# A nanobody against a glutaredoxin family protein

An arginine on a helix, with glutamates and a patch of valines nearby, marks this site on a glutaredoxin family protein from a Deltaproteobacteria bacterium. All structures and outcomes here are model predictions, not measurements.

Target: MMHAAPVLLYTRTGCPYCAAMRAELAARGVAVREVNLTEHPEAVAELLKVTRGRRIVPVVVGGGRIEIAPEGGSSF

Starting nanobody: QVKLEESGGGSVQAGGSLRLSCAASGHTSSISSMGWFRQVPGKEREGVARIKVGDGTAWYADSVRDRFTISQDNAKNTVYLQMNSLKLEDTAIYYCTLRILGPPGDPFSIAVWGQGTQVTVSS

Here is the predicted structure of the unmutated complex.
């Protein structure tokens, strides 16, 4: 049973790499708060700060760490 | 601990081909994926291609799609990058990378980087 603080997972609708990352994190017992950029376009500005200008998903953020499309991603 | 052995770089004329290899050794059981980043001096590193060890799913940067092919030999923990139709803008240092999953509950992974292999494309 996991009680770690959730990480942010930035996604877009229809992104197969986002679906795969969601499944990986779930399988590893990681609590996730998903930010779907298709549904929340206002959050794109924050993504761009995190990625230093890269428009790509998925992005995992938490604990002062960032992983940008670690298994590949979808540009938008 | 994991070690990477990279090979296959060099110089080639535009339109030519090169094949990069990257072999992982050591404690390889937790490797989730392997691939390449590249870096042009003065620019940030960019991902080039990556292959998931488990199912062989490949990802490519848009700039190399249809010209580069990543493949793997799981028995040897080795990946290959076939680079065809090379262009001047493909000139860079190519770093083999691998992703090692952390323990259960850890949202992040460990990246291991090779020392880099120069690829130079001339006209």
């Amino acid at each position: 049973m996991m009680h770690a603080a959730p990480v942010l997972l930035y996604t877009r609708t229809g992104c197969p790499y986002c679906a795969a990352m969601r499944a990986e994190l779930a399988a590893r017992g990681v609590a996730v708060r998903e930010v779907n950029l298709t549904e929340h376009p206002e959050a794109v500005a924050e993504l761009l700060k995190v990625t230093r200008g890269r428009r790509i998903v998925p992005v995992v953020v938490g604990g002062g760490r960032i992983e940008i499309a670690p298994e590949g991603g979808s540009s938008f | 601990q994991v070690k990477l052995e990279e090979s296959g770089g060099g110089s080639v004329q535009a339109g030519g081909s090169l094949r990069l290899s990257c072999a992982a050794s050591g404690h390889t059981s937790s490797i989730s994926s392997m691939g390449w980043f590249r870096q042009v001096p003065g620019k940030e590193r960019e991902g080039v291609a990556r292959i998931k060890v488990g199912d062989g799913t490949a990802w490519y940067a848009d700039s190399v799609r249809d010209r580069f092919t990543i493949s793997q030999d799981n028995a040897k923990n080795t990946v290959y990058l076939q680079m065809n139709s090379l262009k001047l803008e493909d000139t860079a240092i190519y770093y083999c990378t691998l992703r090692i999953l952390g323990p259960p509950g850890d949202p992040f992974s460990i990246a291991v980087w090779g020392q880099g292999t120069q690829v130079t494309v001339s006209s």

Numbering runs sequentially along each chain, not by an antibody scheme. Substitutions are always in the binder, and each trial starts from the parent sequence, the best design so far.

## CDR3 beside target R28

Q: Is binding impaired by G105T and D106H?

A: Yes, predicted binding is impaired. Both original residues hydrogen-bond to target R28 through their backbones, and the variant has no reliable pose. Branched threonine may restrict the loop, though histidine could also be responsible.

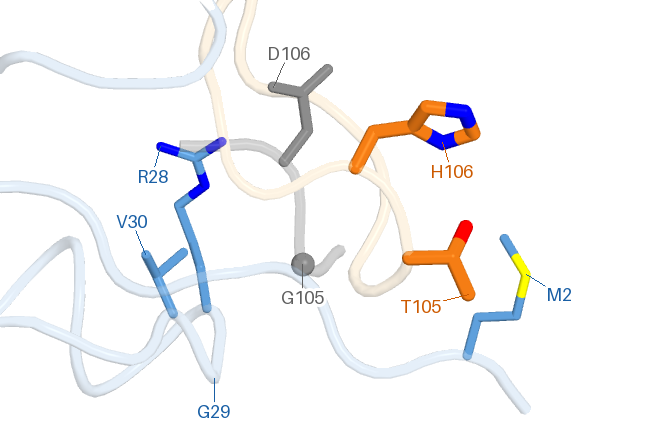
G105T and D106H near target R28 and V30, with old side chains gray, new ones orange and target residues blue. Each close-up shows one of several predicted models, with close polar atoms joined by dashes; the description keeps to bonds found in a majority of the models.

Q: Does binding rise after F108M?

A: No, it is predicted to stay flat, so F108 remains. Methionine keeps the ring's contacts with target V60, G62, R65 and E67 but misses V7, and binder G105 loses its bond to target R28. A flexible hydrophobic side chain apparently serves here too.

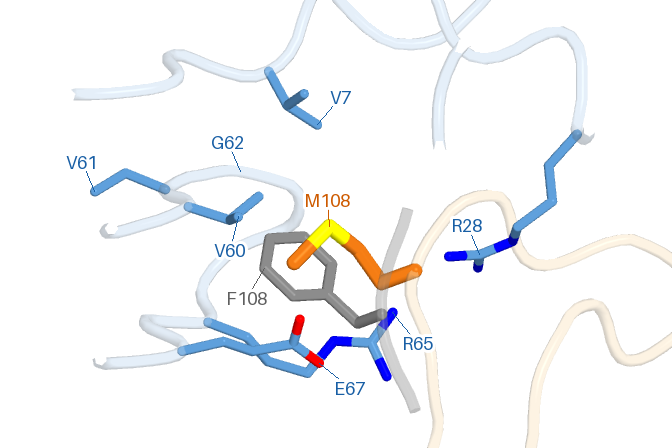
F108M among target V7, V60, G62, R65 and E67.

## CDR2 and CDR3 across the site

Q: Can you tell me whether W59S and R99W damage the interface?

A: Yes, modelled binding suffers. W59 lies against target Y17, G72 and G73, while R99 forms salt bridges with target E24, E67 and E71. The variant cannot be placed reliably, perhaps because it gives up both packing and charge pairing.

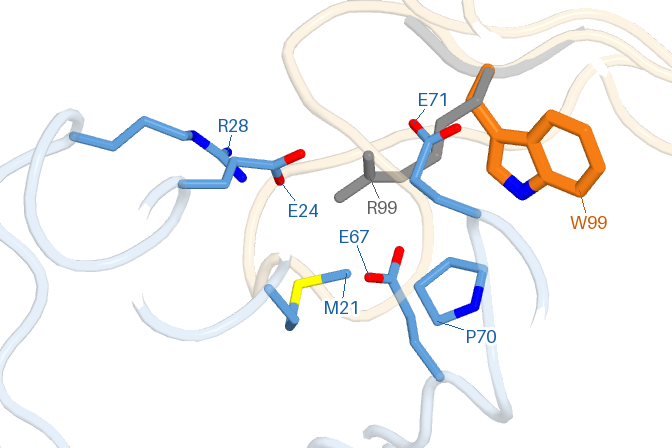
R99W, overlaid on the earlier pose, near target E24, E67 and E71.

Q: Is binding impaired by R99K, G102A, G105F and F108Y?

A: Yes, it is predicted to weaken. These alter the salt-bridging arginine, two flexible glycines near target R28 and the ring on the valine patch. With no dependable pose, the cause is unresolved.

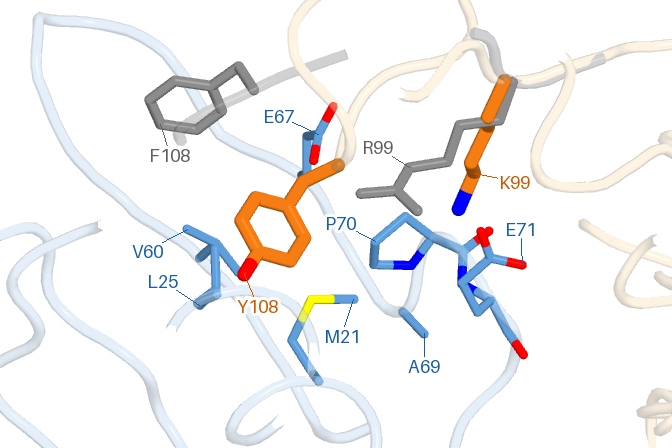
F108Y and R99K, overlaid on the earlier pose, near target V60, E67 and E71.

Q: Does binding rise after W59V, P103H, G105N and D106E?

A: Yes, predicted binding rises, and all four enter the parent sequence. The smaller V59 sits on target P16 and Y17, giving up G72 and G73. H103 makes no lasting contact, while N105 and E106 preserve backbone bonds to target R28. Binder A61 and P107 gain backbone bonds to target Y17 and R28 respectively, although binder R99 loses two salt bridges. The nanobody seems to resettle, but no single substitution can take credit.

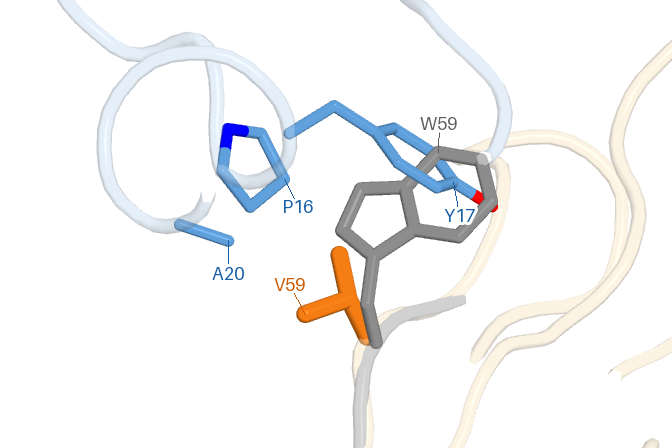
W59V near target P16 and Y17, with the old binder overlaid on the new pose.

## CDR3 from positions 104 to 109

Q: Do P104Y and N105Y damage the interface?

A: Yes, predicted binding suffers badly. P104 only grazes target R28, while N105 bonds to it backbone to backbone. The variant has no trustworthy pose; two bulky rings may distort this turn.

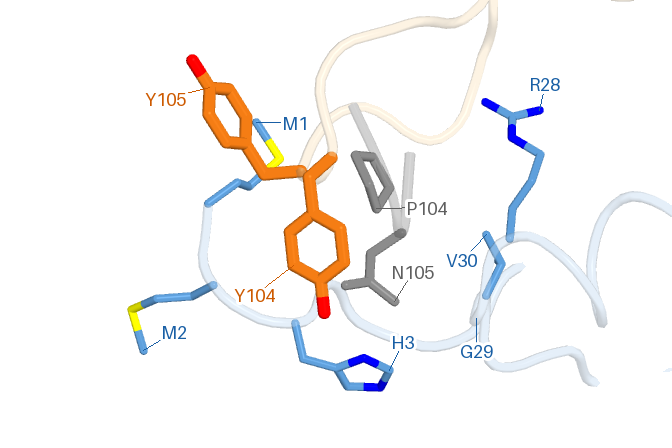
P104Y and N105Y, overlaid on the earlier pose, near target M2, R28 and V30.

Q: Is binding impaired by S109R?

A: Yes, it is predicted to be severely impaired. Serine just brushes target R28, R65 and E67, and the variant finds no convincing pose. In this parent sequence, a long cation may sit poorly near the two target arginines.

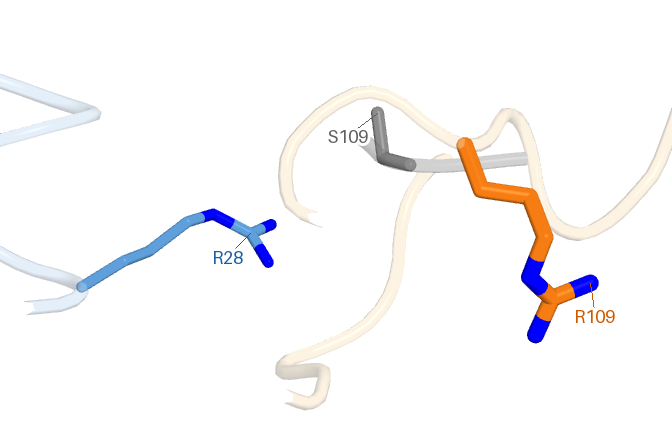
S109R beside target R28.

Q: Does binding rise after P107I?

A: Yes, computed binding rises sharply, and I107 joins the parent sequence. Isoleucine keeps proline's contact with target V7 and backbone bond to target R28, but leaves target V30. Binder R99 gains a hydrogen bond to the backbone of target P70, while binder N105 loses its backbone-to-backbone bond. Removing proline's ring may relax the loop while keeping a hydrophobic group on the valines.

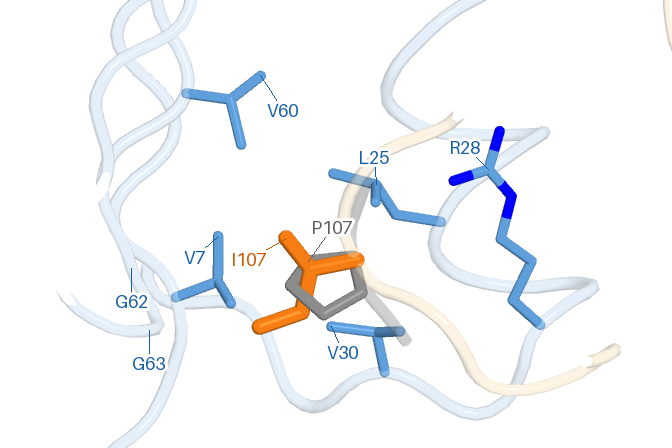
P107I near target V7, R28, V30 and V60.

## Around target E71, Y17 and R28

Q: Can you tell me whether R50N and R99K damage the interface?

A: Yes, modelled binding suffers greatly. R50 in CDR2 pairs with target E24 and E71, and R99 engages target E67, P70 and E71. No reliable pose remains. Asparagine lacks the charge and lysine offers fewer hydrogen bonds, so either could contribute.

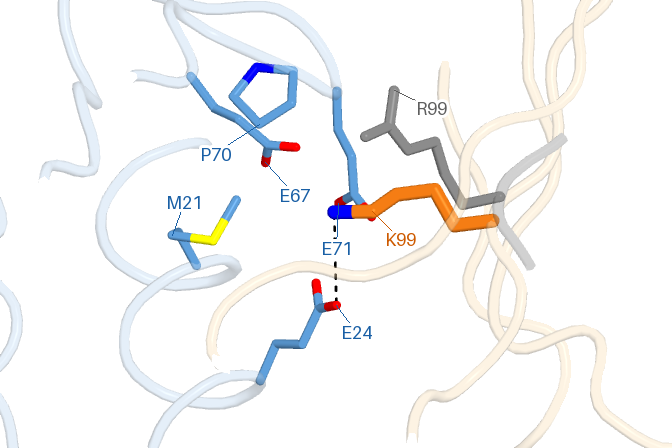
R99K near target E24, E67, P70 and E71.

Q: Is binding impaired by V59W, P104G, N105G and E106V?

A: Yes, heavily, according to the prediction. V59 rests on target P16 and Y17, and positions 104 to 106 run past target R28. The variant's placement is uncertain; tryptophan may no longer fit, or adjacent glycines may loosen CDR3.

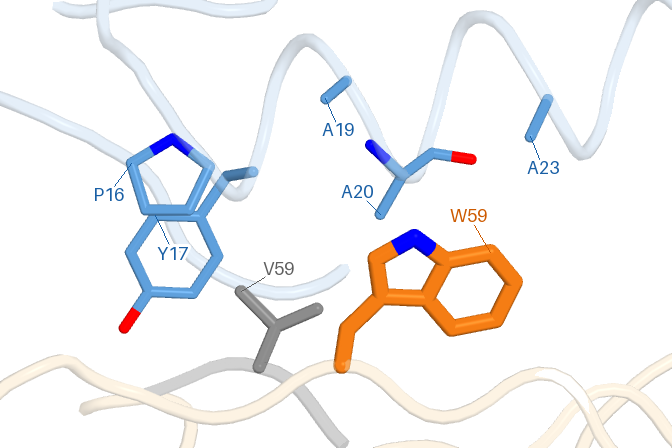
V59W near target P16, Y17 and A20.

Q: Does binding rise after N105G and E106D?

A: No, predicted binding stays level, and the parent sequence is unchanged. Glycine loses asparagine's bond to the backbone of target R28, while aspartate keeps the backbone bond from position 106. Neither original side chain appears essential.

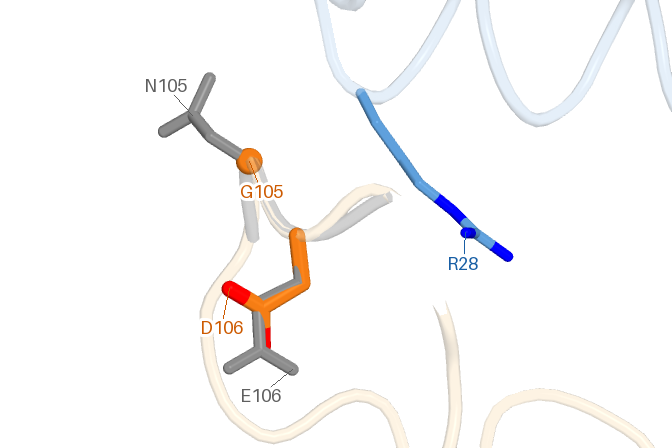
N105G and E106D beside target R28.

## The valine patch and the helix bearing target E24

Q: Do L101Q and F108Y damage the interface?

A: Yes, binding is expected to suffer badly. L101 in CDR3 leans on target R28, and F108 covers target V60 and G62. The variant lacks a credible pose, possibly because polar groups enter contacts that suit hydrocarbon.

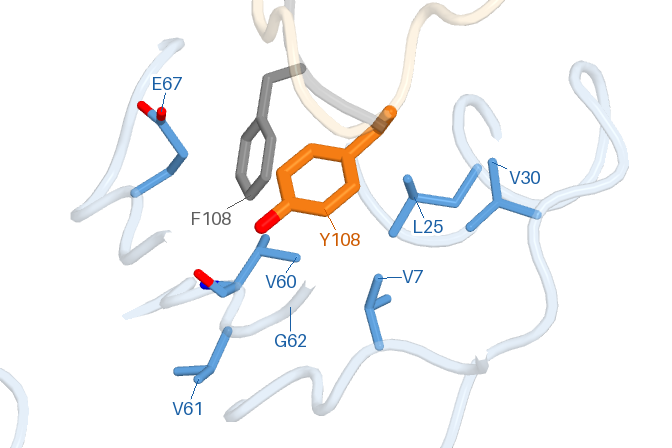
F108Y among target V7, L25, V60 and G62.

Q: Is binding impaired by K52A and S109R?

A: Not at all; predicted binding is enhanced, and both join the parent sequence. Alanine removes a CDR2 salt bridge to target E24. R109, where serine hardly made contact, pairs with target E24 and E71 despite nearby R28, while binder R99 loses its bridge to target E67. Since S109R alone fared poorly, removing K52 may free the glutamate for a new partner, though I107, acquired in between, could also matter.

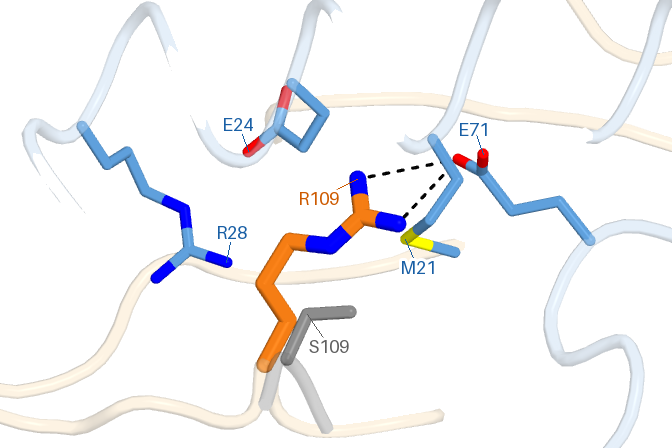
S109R near target E24, R28 and E71.

## CDR1 and the hydrophobic contacts

Q: Does binding rise after S33K, V59Y, L101W and I107W?

A: No, computed binding falls steeply. S33 in CDR1 hydrogen-bonds to target E71, and the other three nestle against target P16, Y17, R28 and V7. Every replacement is larger, so crowding may explain why no clear pose emerges.

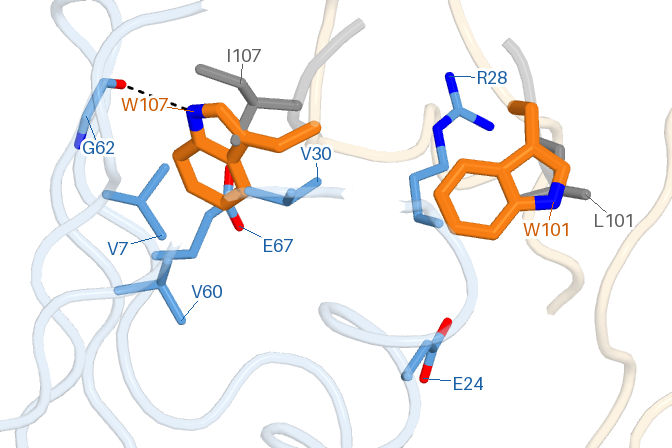
I107W and L101W near target V7, R28 and V60.

Q: Can you tell me whether T28I and V59W damage the interface?

A: Yes, predicted binding suffers severely. Binder T28 in CDR1 has no stable contact, whereas V59 touches target P16 and Y17. Tryptophan's bulk is a plausible cause, but the variant has no reliable pose and T28I cannot be excluded.

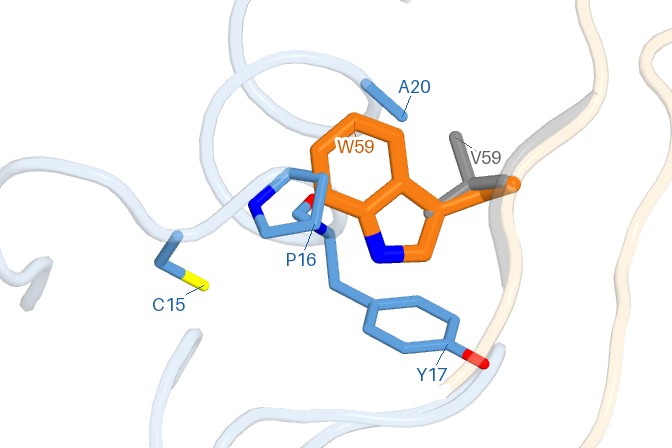
V59W, overlaid on the earlier pose, near target P16 and Y17.

Q: Is binding impaired by S32R, V59I, L101I and F108W?

A: Yes, modelled binding is impaired. R32 in CDR1 finds no steady partner, I59 keeps valine's contacts, and I101 loses leucine's hold on target R28. W108 adds a hydrogen bond to the backbone of target G62, but binder R109 loses its bridge to target E71, and binder R99 shifts from target P70 to E24 and E71. The losses seem to outweigh the gains.

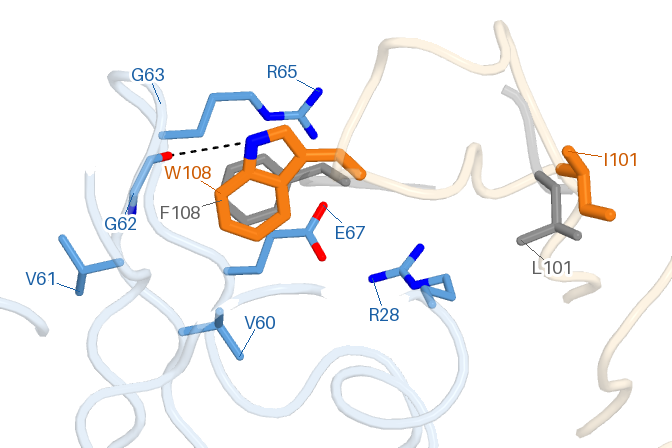
F108W and L101I near target R28, V60, G62 and E67.

## The whole interface

The best design carries K52A, W59V, P103H, G105N, D106E, P107I and S109R, and is predicted to bind far better than the start.

Final nanobody: QVKLEESGGGSVQAGGSLRLSCAASGHTSSISSMGWFRQVPGKEREGVARIAVGDGTAVYADSVRDRFTISQDNAKNTVYLQMNSLKLEDTAIYYCTLRILGHPNEIFRIAVWGQGTQVTVSS

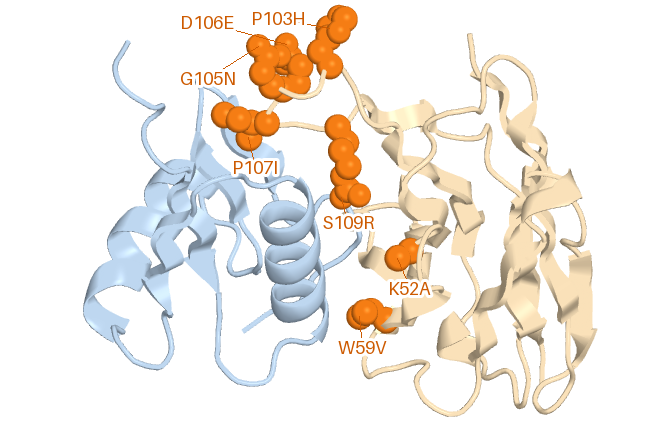
The final complex, with the target pale blue, the binder pale orange and side chains that differ from the start as orange spheres.

The predictions favor hydrophobic side chains on the target's valine patch: isoleucine at binder position 107 and phenylalanine at 108, where methionine also holds up in the starting design. Binder L101 and the backbone at 106 and 107 hold target R28, while compact V59 meets target P16 and Y17. The target's acidic region suits binder S33 and arginines at 50, 99 and 109, the last favored only alongside A52 and I107.

The predictions disfavor designs with aromatic residues at 104 or 105, tyrosine at 108, replacements for R99, or a large ring restored at 59. Each of these cautions comes from combined substitutions, so the individual effects remain inferences.